Designing a minibinder against a RimI-like acetylase

The target was the ribosomal protein S18 acetylase RimI-like enzyme from Breznakia.

Target sequence: MLRNIKISDAKRIVAINSLALGYDASLTLTQNAINTVLTDTKHHILIVYTDNLTDTCLGYVHAEVYTTLYSETMLNVLAIAVDPSSQHKGIGSCLLHALEAKATAMDIHRIRLVSSEFRKAAHAFYEANGYHSDKMQKNYQKSL

Starting binder sequence: SDLGDYLSMSLRERLEVLKRSYRLVMEYAKENGESPEALRKIARFFARRYRELRALIEEEEAQ

Structure prediction before any mutation:
Amino acid sequence: MLRNIKISDAKRIVAINSLALGYDASLTLTQNAINTVLTDTKHHILIVYTDNLTDTCLGYVHAEVYTTLYSETMLNVLAIAVDPSSQHKGIGSCLLHALEAKATAMDIHRIRLVSSEFRKAAHAFYEANGYHSDKMQKNYQKSL
Amino acid sequence: SDLGDYLSMSLRERLEVLKRSYRLVMEYAKENGESPEALRKIARFFARRYRELRALIEEEEAQ
């Protein structure tokens, strides 16, 4: 089933992020981030795909409302991740369809994302779903 | 990863995923109190994707 995220999903999100994306965040970090998203639903979309019997989170999609001074408002996809133990069920496609439908309901006509150059399966997945890539960008960071 | 699984699906398997997605998304949208207008927009979005995928299937099977 599809539903909005709950704070009780945090342990599953931590596990999925580690196993599917390679991000090892603390439970506290993830809980705090979910609370932030839940208090700003105008600017965040966070949809969970669950097991019908257990309500266990099997995957999620997270996007933000992306506003610039030079383009139409878009959704920026921050993550799509599926528990590797739940592969071969089309969960990732369902989550992407749900996000695109949500954008449509919001009168948002464009979705953007940035994917690591090393995630080749993800690139092929997006391209098969009509996404187009025409530039590369460097990722700069600075600790303050 | 599950994202890579989509590429191994036949077009008919992708159609079944799209049909399941439509059912689940409509249930989600109704539970979230989306307006009748928003529900119609979502339905038209899925109808367009369905027609596009059906056209690809027919083209593939005609070869």
């Amino acid at each position: 089933m599809l539903r909005n995220i709950k704070i009780s999903d945090a342990k599953r999100i931590v596990a999925i992020n580690s196993l599917a994306l390679g991000y090892d965040a603390s439970l506290t970090l993830t809980q705090n981030a979910i609370n932030t998203v839940l208090t700003d639903t105008k600017h965040h979309i966070l949809i969970v795909y669950t097991d019908n019997l257990t309500d266990t989170c099997l995957g999620y999609v997270h996007a933000e409302v992306y506003t610039t001074l030079y383009s139409e408002t878009m959704l920026n996809v921050l993550a799509i991740a599926v528990d590797p133990s739940s592969q071969h069920k089309g969960i990732g496609s369902c989550l992407l369809h749900a996000l695109e439908a949500k954008a449509t309901a919001m009168d948002i006509h464009r979705i953007r994302l940035v994917s690591s150059e090393f995630r080749k399966a993800a690139h092929a997945f997006y391209e098969a779903n009509g996404y187009h890539s025409d530039k590369m960008q460097k990722n700069y960071q600075k600790s303050l | 990863s599950d994202l890579g699984d989509y590429l191994s699906m036949s077009l008919r398997e992708r159609l079944e995923v799209l049909k399941r997605s439509y059912r689940l998304v409509m249930e989600y949208a109704k539970e979230n109190g989306e307006s009748p207008e928003a529900l119609r927009k979502i339905a038209r979005f899925f109808a367009r994707r369905y027609r596009e995928l059906r056209a690809l299937i027919e083209e593939e099977e005609a070869q």

Every structure here was modelled, and every binding outcome is a prediction drawn from those models rather than a measurement.

The first mutant carried F45Y, in the binder's third helix, where Phe45 had packed against the target's Glu100. The mutation was predicted to improve binding. Tyr45 kept that packing, reached the target's Ala101 and formed a hydrogen bond with Glu100. Tyrosine probably suited this spot because its hydroxyl offers the carboxylate a partner while the ring stays in place. This mutant became the parent, the design on which further mutations were made.

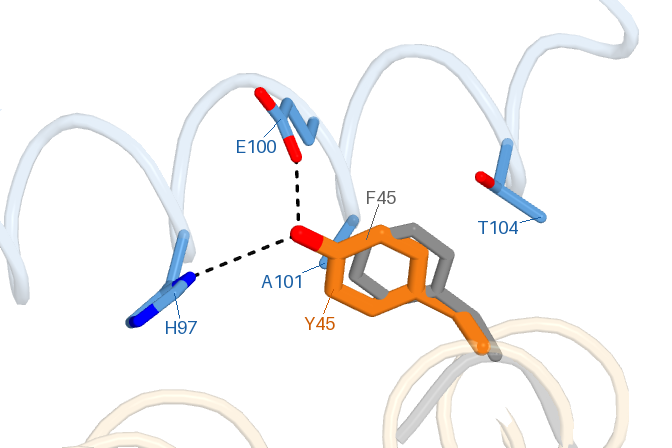
F45Y with the old side chain in gray, the new one in orange, and target residues His97, Glu100, Ala101 and Thr104 in blue. The close-ups each come from a single predicted structure, whose polar contacts are dashed; the text counts only contacts that most of the models share.

Next came L3F/S8R/R49Q. In the binder's first helix, Leu3 had touched the target's Gly92, Ala122 and Phe125, while Ser8 and Arg49 had no stable contacts. The modelled interface improved. Phe3 packed against the target's Ile80, Ala122 and Phe125, and the binder's Asp2 gained packing and a backbone hydrogen bond at target Ile91. Arg8 found no partner, and Gln49 only grazed target His97. A fuller hydrophobic fit at position 3 was a plausible cause, though no mutation was tested alone here. All three were carried into the new parent.

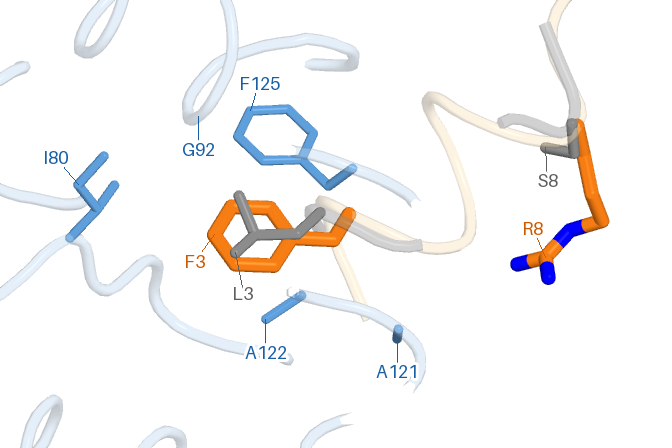
L3F and S8R, shown with target residues Ile80, Gly92, Ala121, Ala122 and Phe125.

In L7V/Y22E/E27G, the binder's Leu7 had rested on the target's Ala124 and Phe125, Tyr22 had no steady partner, and Glu27 had brushed target Met1. Predicted binding was essentially unchanged, and the parent was kept. Val7 preserved leucine's contacts, while Glu22 and Gly27 made no lasting ones. A smaller branched hydrocarbon apparently sufficed at position 7.

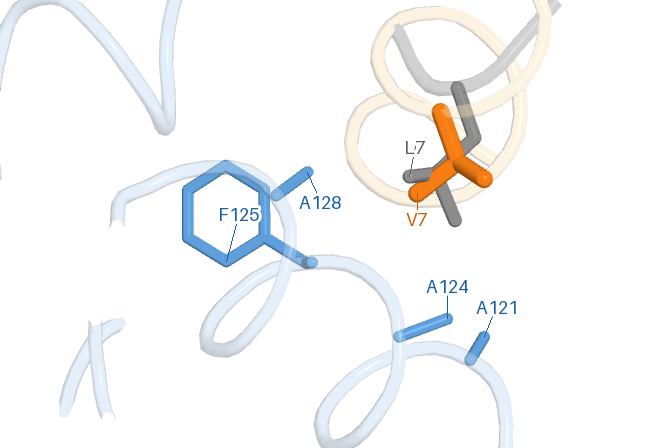
L7V beside target residues Ala121, Ala124, Phe125 and Ala128.

L7R/E27D/A38R replaced the same Leu7 and Glu27, along with the binder's Ala38, which had lightly touched target Ala105. This mutant underperformed in silico. Arg7 held the target's Ala124 but lost Phe125, and Asp27 had no partner. Arg38 packed on Ala105 and hydrogen-bonded to its backbone, but brought a positive charge close to target Lys102. Lost hydrophobic packing, charge repulsion or both may have been responsible.

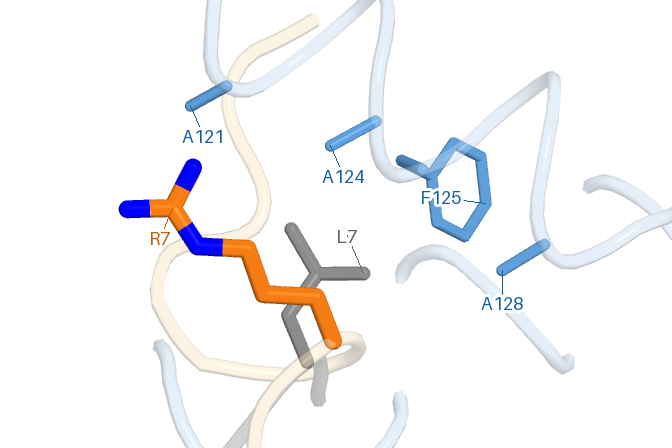
L7R beside target residues Ala121, Ala124, Phe125 and Ala128.

F3L/Y6F/L7G altered the first-helix residues gathered around the target's Phe125. Phe3 had also touched target Ile80 and Ala122, Tyr6 had touched Ser93, and Leu7 had touched Ala124. The mutant was predicted to bind worse. Phe6 kept tyrosine's contacts and added target Ala128, but Leu3 lost Ala122 and Gly7 made no stable contact. The binder's Asp2 also let go of target Val82 and Ile91. Reduced hydrophobic bulk and glycine's poor helix propensity were likely contributors, though the mutations could not be separated.

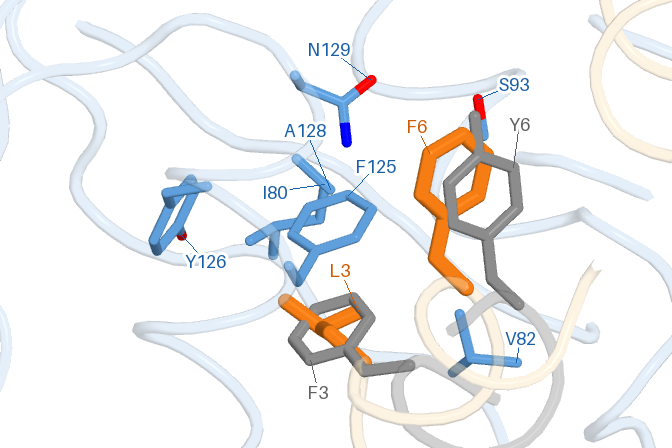
F3L and Y6F among target residues Ile80, Val82, Ser93, Phe125, Tyr126, Ala128 and Asn129.

F3Y/A38P/Y45F changed the binder's Phe3 at the Ile80 patch, Ala38 at the edge of target Ala105, and Tyr45, which in the parent lay against target His97, Glu100 and Ala101. The modelled interface deteriorated sharply. Tyr3 hydrogen-bonded to the backbone of Ile80 but no longer packed on that residue, and the binder's Asp2 lost target Ile91. Pro38 packed on Ala105, although proline can disturb a helix. Phe45 gave up His97 and the hydrogen bond to Glu100. Reversing F45Y probably cost something, but the other mutations may have added to the loss.

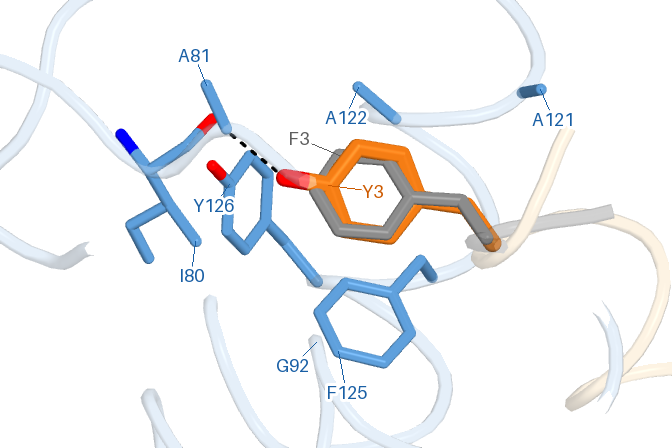
F3Y among target residues Ile80, Ala81, Gly92, Ala121, Ala122, Phe125 and Tyr126.

L7P changed only the binder's Leu7, the partner of target Ala124 and Phe125. It was predicted to impair binding. Pro7 retained both contacts and even added target Ala128, yet the binder's Asp2 lost target Ile91 and its Tyr45 lost target His97. Since valine had been tolerated, the trouble probably lay in the backbone: proline lacks the amide hydrogen that a helix uses, and may have shifted how the binder sat.

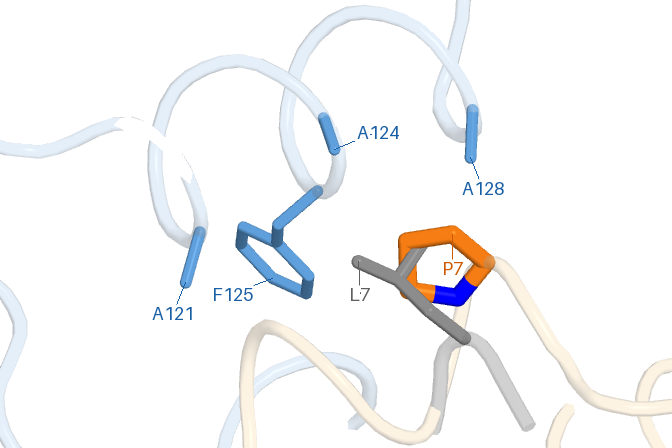
L7P beside target residues Ala121, Ala124, Phe125 and Ala128.

In R14K/E37R/R54M, the binder's Arg14 had just reached target Ala128, while Glu37 and Arg54 had no regular partners. The mutant matched the parent in silico and was not adopted. Arg37 formed a salt bridge with target Asp107, and Lys14 and Met54 made no steady contacts. The new ion pair brought no evident gain, perhaps because water competes well for surface charges.

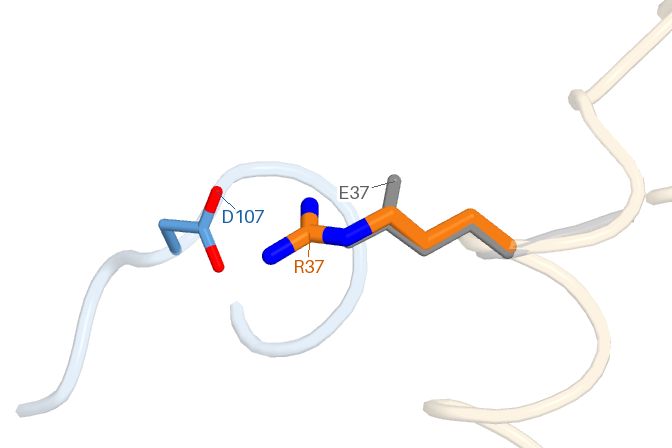
E37R with target residue Asp107.

K41I replaced the third-helix lysine that had formed a salt bridge with the target's Asp107. Predicted binding held level, so Lys41 stayed. Ile41 packed against target Thr104 instead. Either this packing made up for the lost ion pair, or neither interaction mattered much.

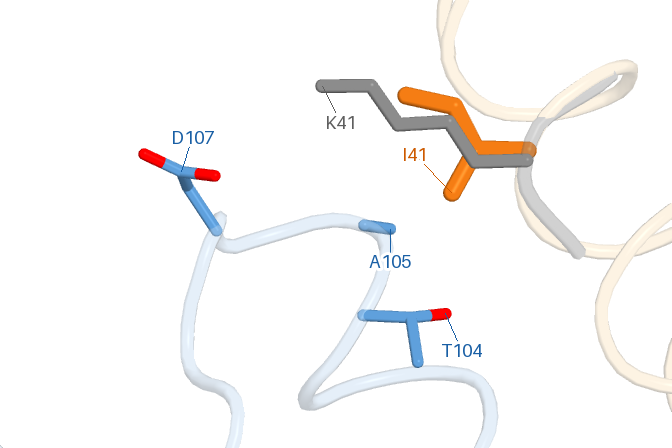
K41I near target residues Thr104, Ala105 and Asp107.

F3A tested the binder's Phe3, which had lain against target Ile80, Ala122 and Phe125. The mutant was predicted to bind worse. Ala3 touched the target's Ala121 and Phe125 but reached neither Ile80 nor Ala122, and the neighboring Asp2 again lost target Ile91. This single mutation showed that position 3 mattered in the model, probably because a large nonpolar ring filled space that a methyl group could not.

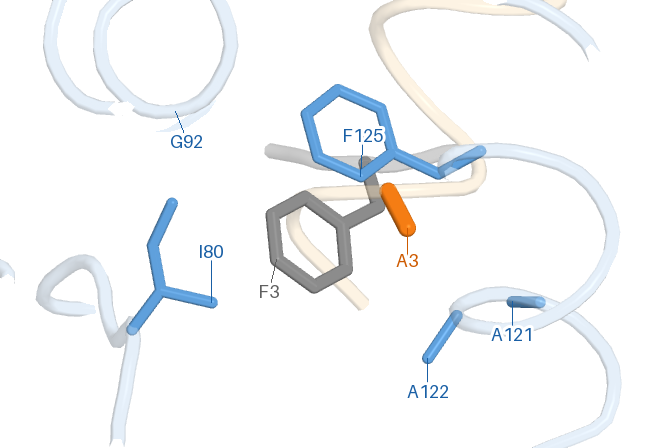
F3A among target residues Ile80, Gly92, Ala121, Ala122 and Phe125.

With Y6K, the binder exchanged a ring that had packed on target Ser93 and Phe125 for a flexible, charged chain. The modelled interface deteriorated. Lys6 left both partners and lay against target His88, while the binder's Asp2 lost target Ile91 and its Leu24 lost target Cys94. Lysine was probably a poor substitute for a flat aromatic surface beside Phe125.

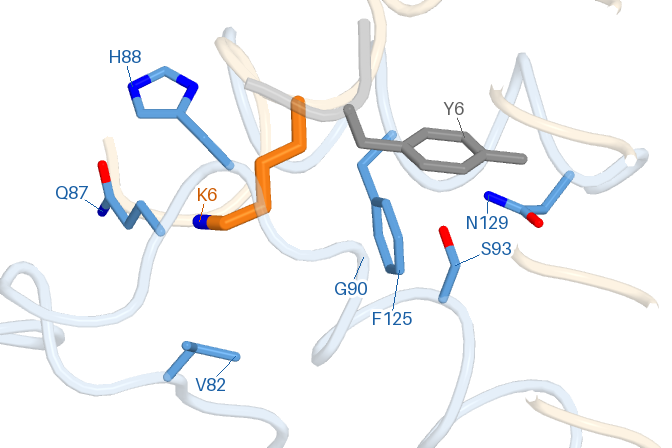
Y6K among target residues Val82, Gln87, His88, Gly90, Ser93, Phe125 and Asn129.

L7V/R14K/E31D revisited the binder's Leu7, on target Ala124 and Phe125, and Arg14, at the fringe of target Ala128. Glu31 had no stable contact. No real change in binding was predicted, and the parent remained. Val7 again held both partners, while Lys14 and Asp31 had none. These conservative swaps appeared to leave the important packing intact.

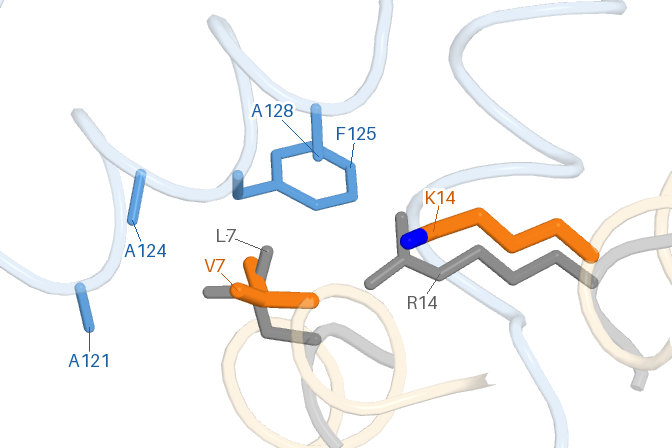
L7V and R14K, shown with target residues Ala121, Ala124, Phe125 and Ala128.

Y28T/I42Y/Y45F spanned the binder's second and third helices. Tyr28 had covered the target's Leu2, Arg3, Asn4 and Ile47 and hydrogen-bonded to Asn4. Ile42 had packed on target Ala101 and Ala105, and Tyr45 had bonded to target Glu100. This mutant was predicted to bind far worse. Thr28 made only a hydrogen bond to the backbone of Leu2, Tyr42 kept isoleucine's partners, and Phe45 touched target Thr104 but lost His97 and the Glu100 bond. Losing Tyr28's broad packing together with Tyr45's hydroxyl was a likely explanation, although their shares were unknown.

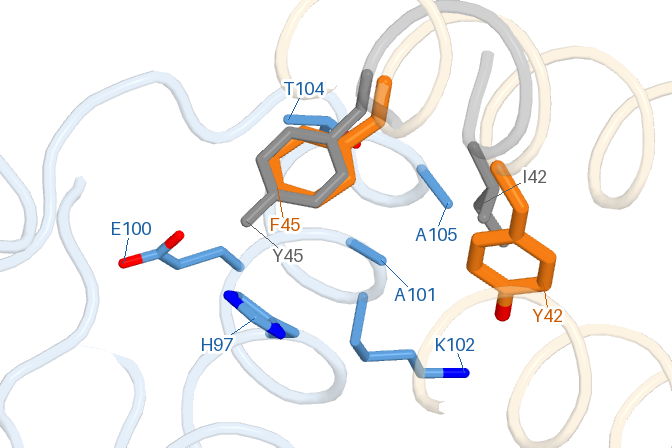
Y45F and I42Y along target residues His97, Glu100, Ala101, Lys102, Thr104 and Ala105.

E27M changed the second-helix glutamate that had skimmed the target's Met1. It performed about as well as the parent in silico and was set aside. Met27 did pack against Met1, but a contact at the end of the target chain may have been too peripheral to help.

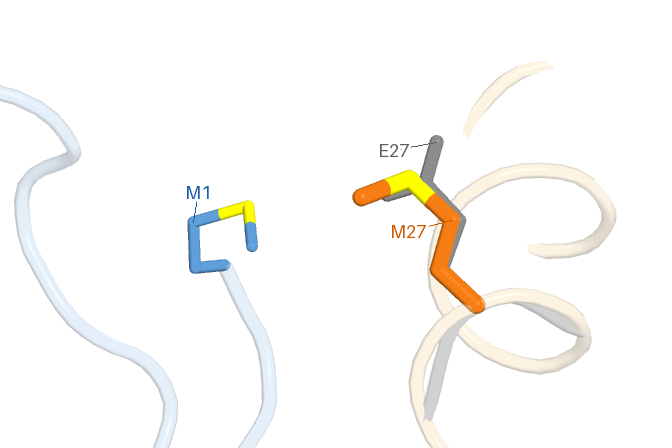
E27M with target residue Met1.

Y6Q returned to the binder's Tyr6 and its packing against target Ser93 and Phe125. The mutation was predicted to impair binding. Gln6 still touched Phe125 and made hydrogen bonds to target Ser93 and Asn129, but the binder's Leu7 lost Phe125 and its Tyr45 lost target His97. Taken with Y6K, this suggested that the site preferred an aromatic ring, and that added hydrogen bonds did not compensate for its removal.

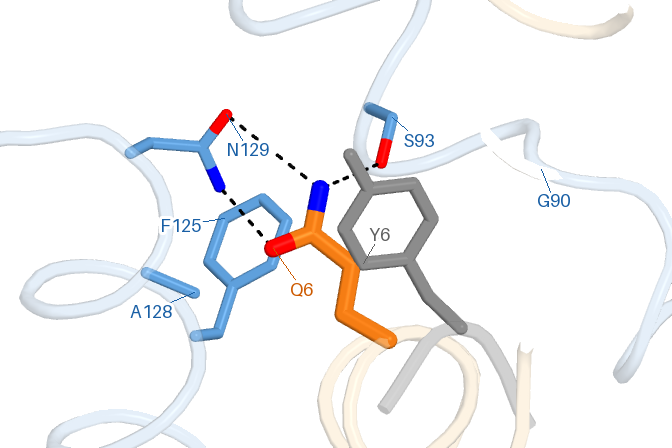
Y6Q among target residues Gly90, Ser93, Phe125, Ala128 and Asn129.

In D2P/M9H/S21L, the binder's Asp2 had packed on target Val82 and Ile91 and hydrogen-bonded to the backbone of Ile91 and Gly92. Met9 had grazed target Lys89 and Gly90, and Ser21 had touched target Cys94. The mutant underperformed badly in silico. Pro2 kept only Val82, His9 had no steady partner, and Leu21 packed on Cys94 and target His97. The binder's Val17, Leu18 and Arg20 lost their respective contacts with target Gly90, His97 and Lys89. Proline could not reproduce aspartate's hydrogen bonds, and the bulkier Leu21 may have displaced the second helix, but neither effect was isolated.

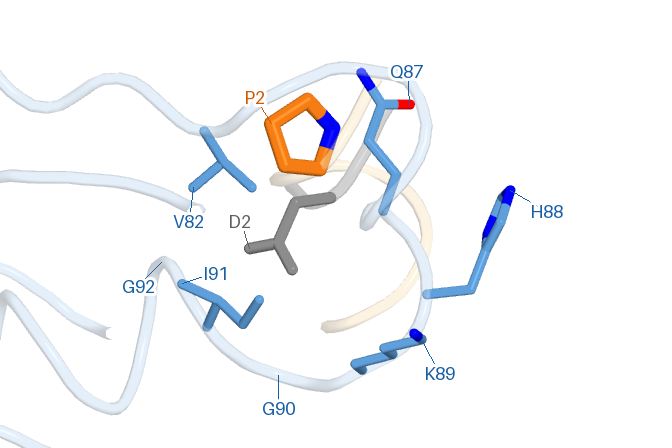
D2P beside target residues Val82, Gln87, His88, Lys89, Gly90, Ile91 and Gly92.

The best design overall was therefore the parent carrying L3F/S8R/F45Y/R49Q. It was predicted to bind far better than the starting design, and its interface was modelled with confidence.

Final binder sequence: SDFGDYLRMSLRERLEVLKRSYRLVMEYAKENGESPEALRKIARYFARQYRELRALIEEEEAQ

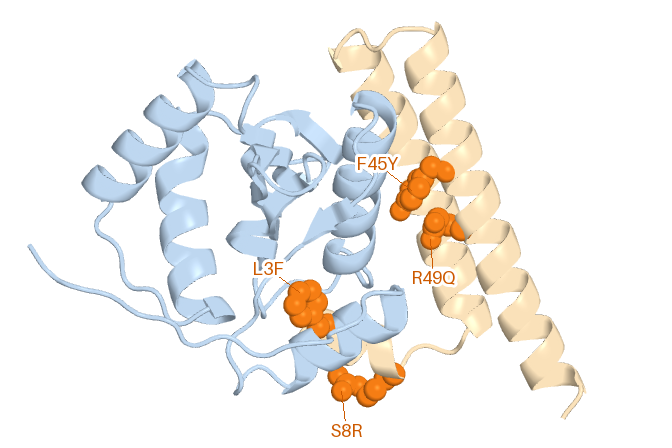
The whole final complex, with the target in pale blue, the binder in pale orange and the side chains that differ from the start as orange spheres.

The predictions favored a hydrophobic cluster around the target's Phe125: phenylalanine at binder position 3 reaching target Ile80, an aromatic ring such as tyrosine at 6, and leucine or valine at 7. At binder position 45 they favored tyrosine, which both packed against and hydrogen-bonded to target Glu100. Mutants with several changes also argued, less directly, for keeping the binder's Asp2 against the backbone of target Ile91 and Gly92, its small Ser21 against target Cys94, and its Tyr28 across target Leu2 to Asn4 and Ile47.

Binder positions 14, 22, 27, 31, 37, 41 and 54 tolerated substitution, and new contacts at 27, 37 and 41 brought no predicted gain. The models disfavored shrinking Phe3 to alanine, replacing Tyr6 with a flexible polar chain and putting proline at position 7. More tentatively, they disfavored glycine or arginine at 7 and a positive charge near the target's Lys102.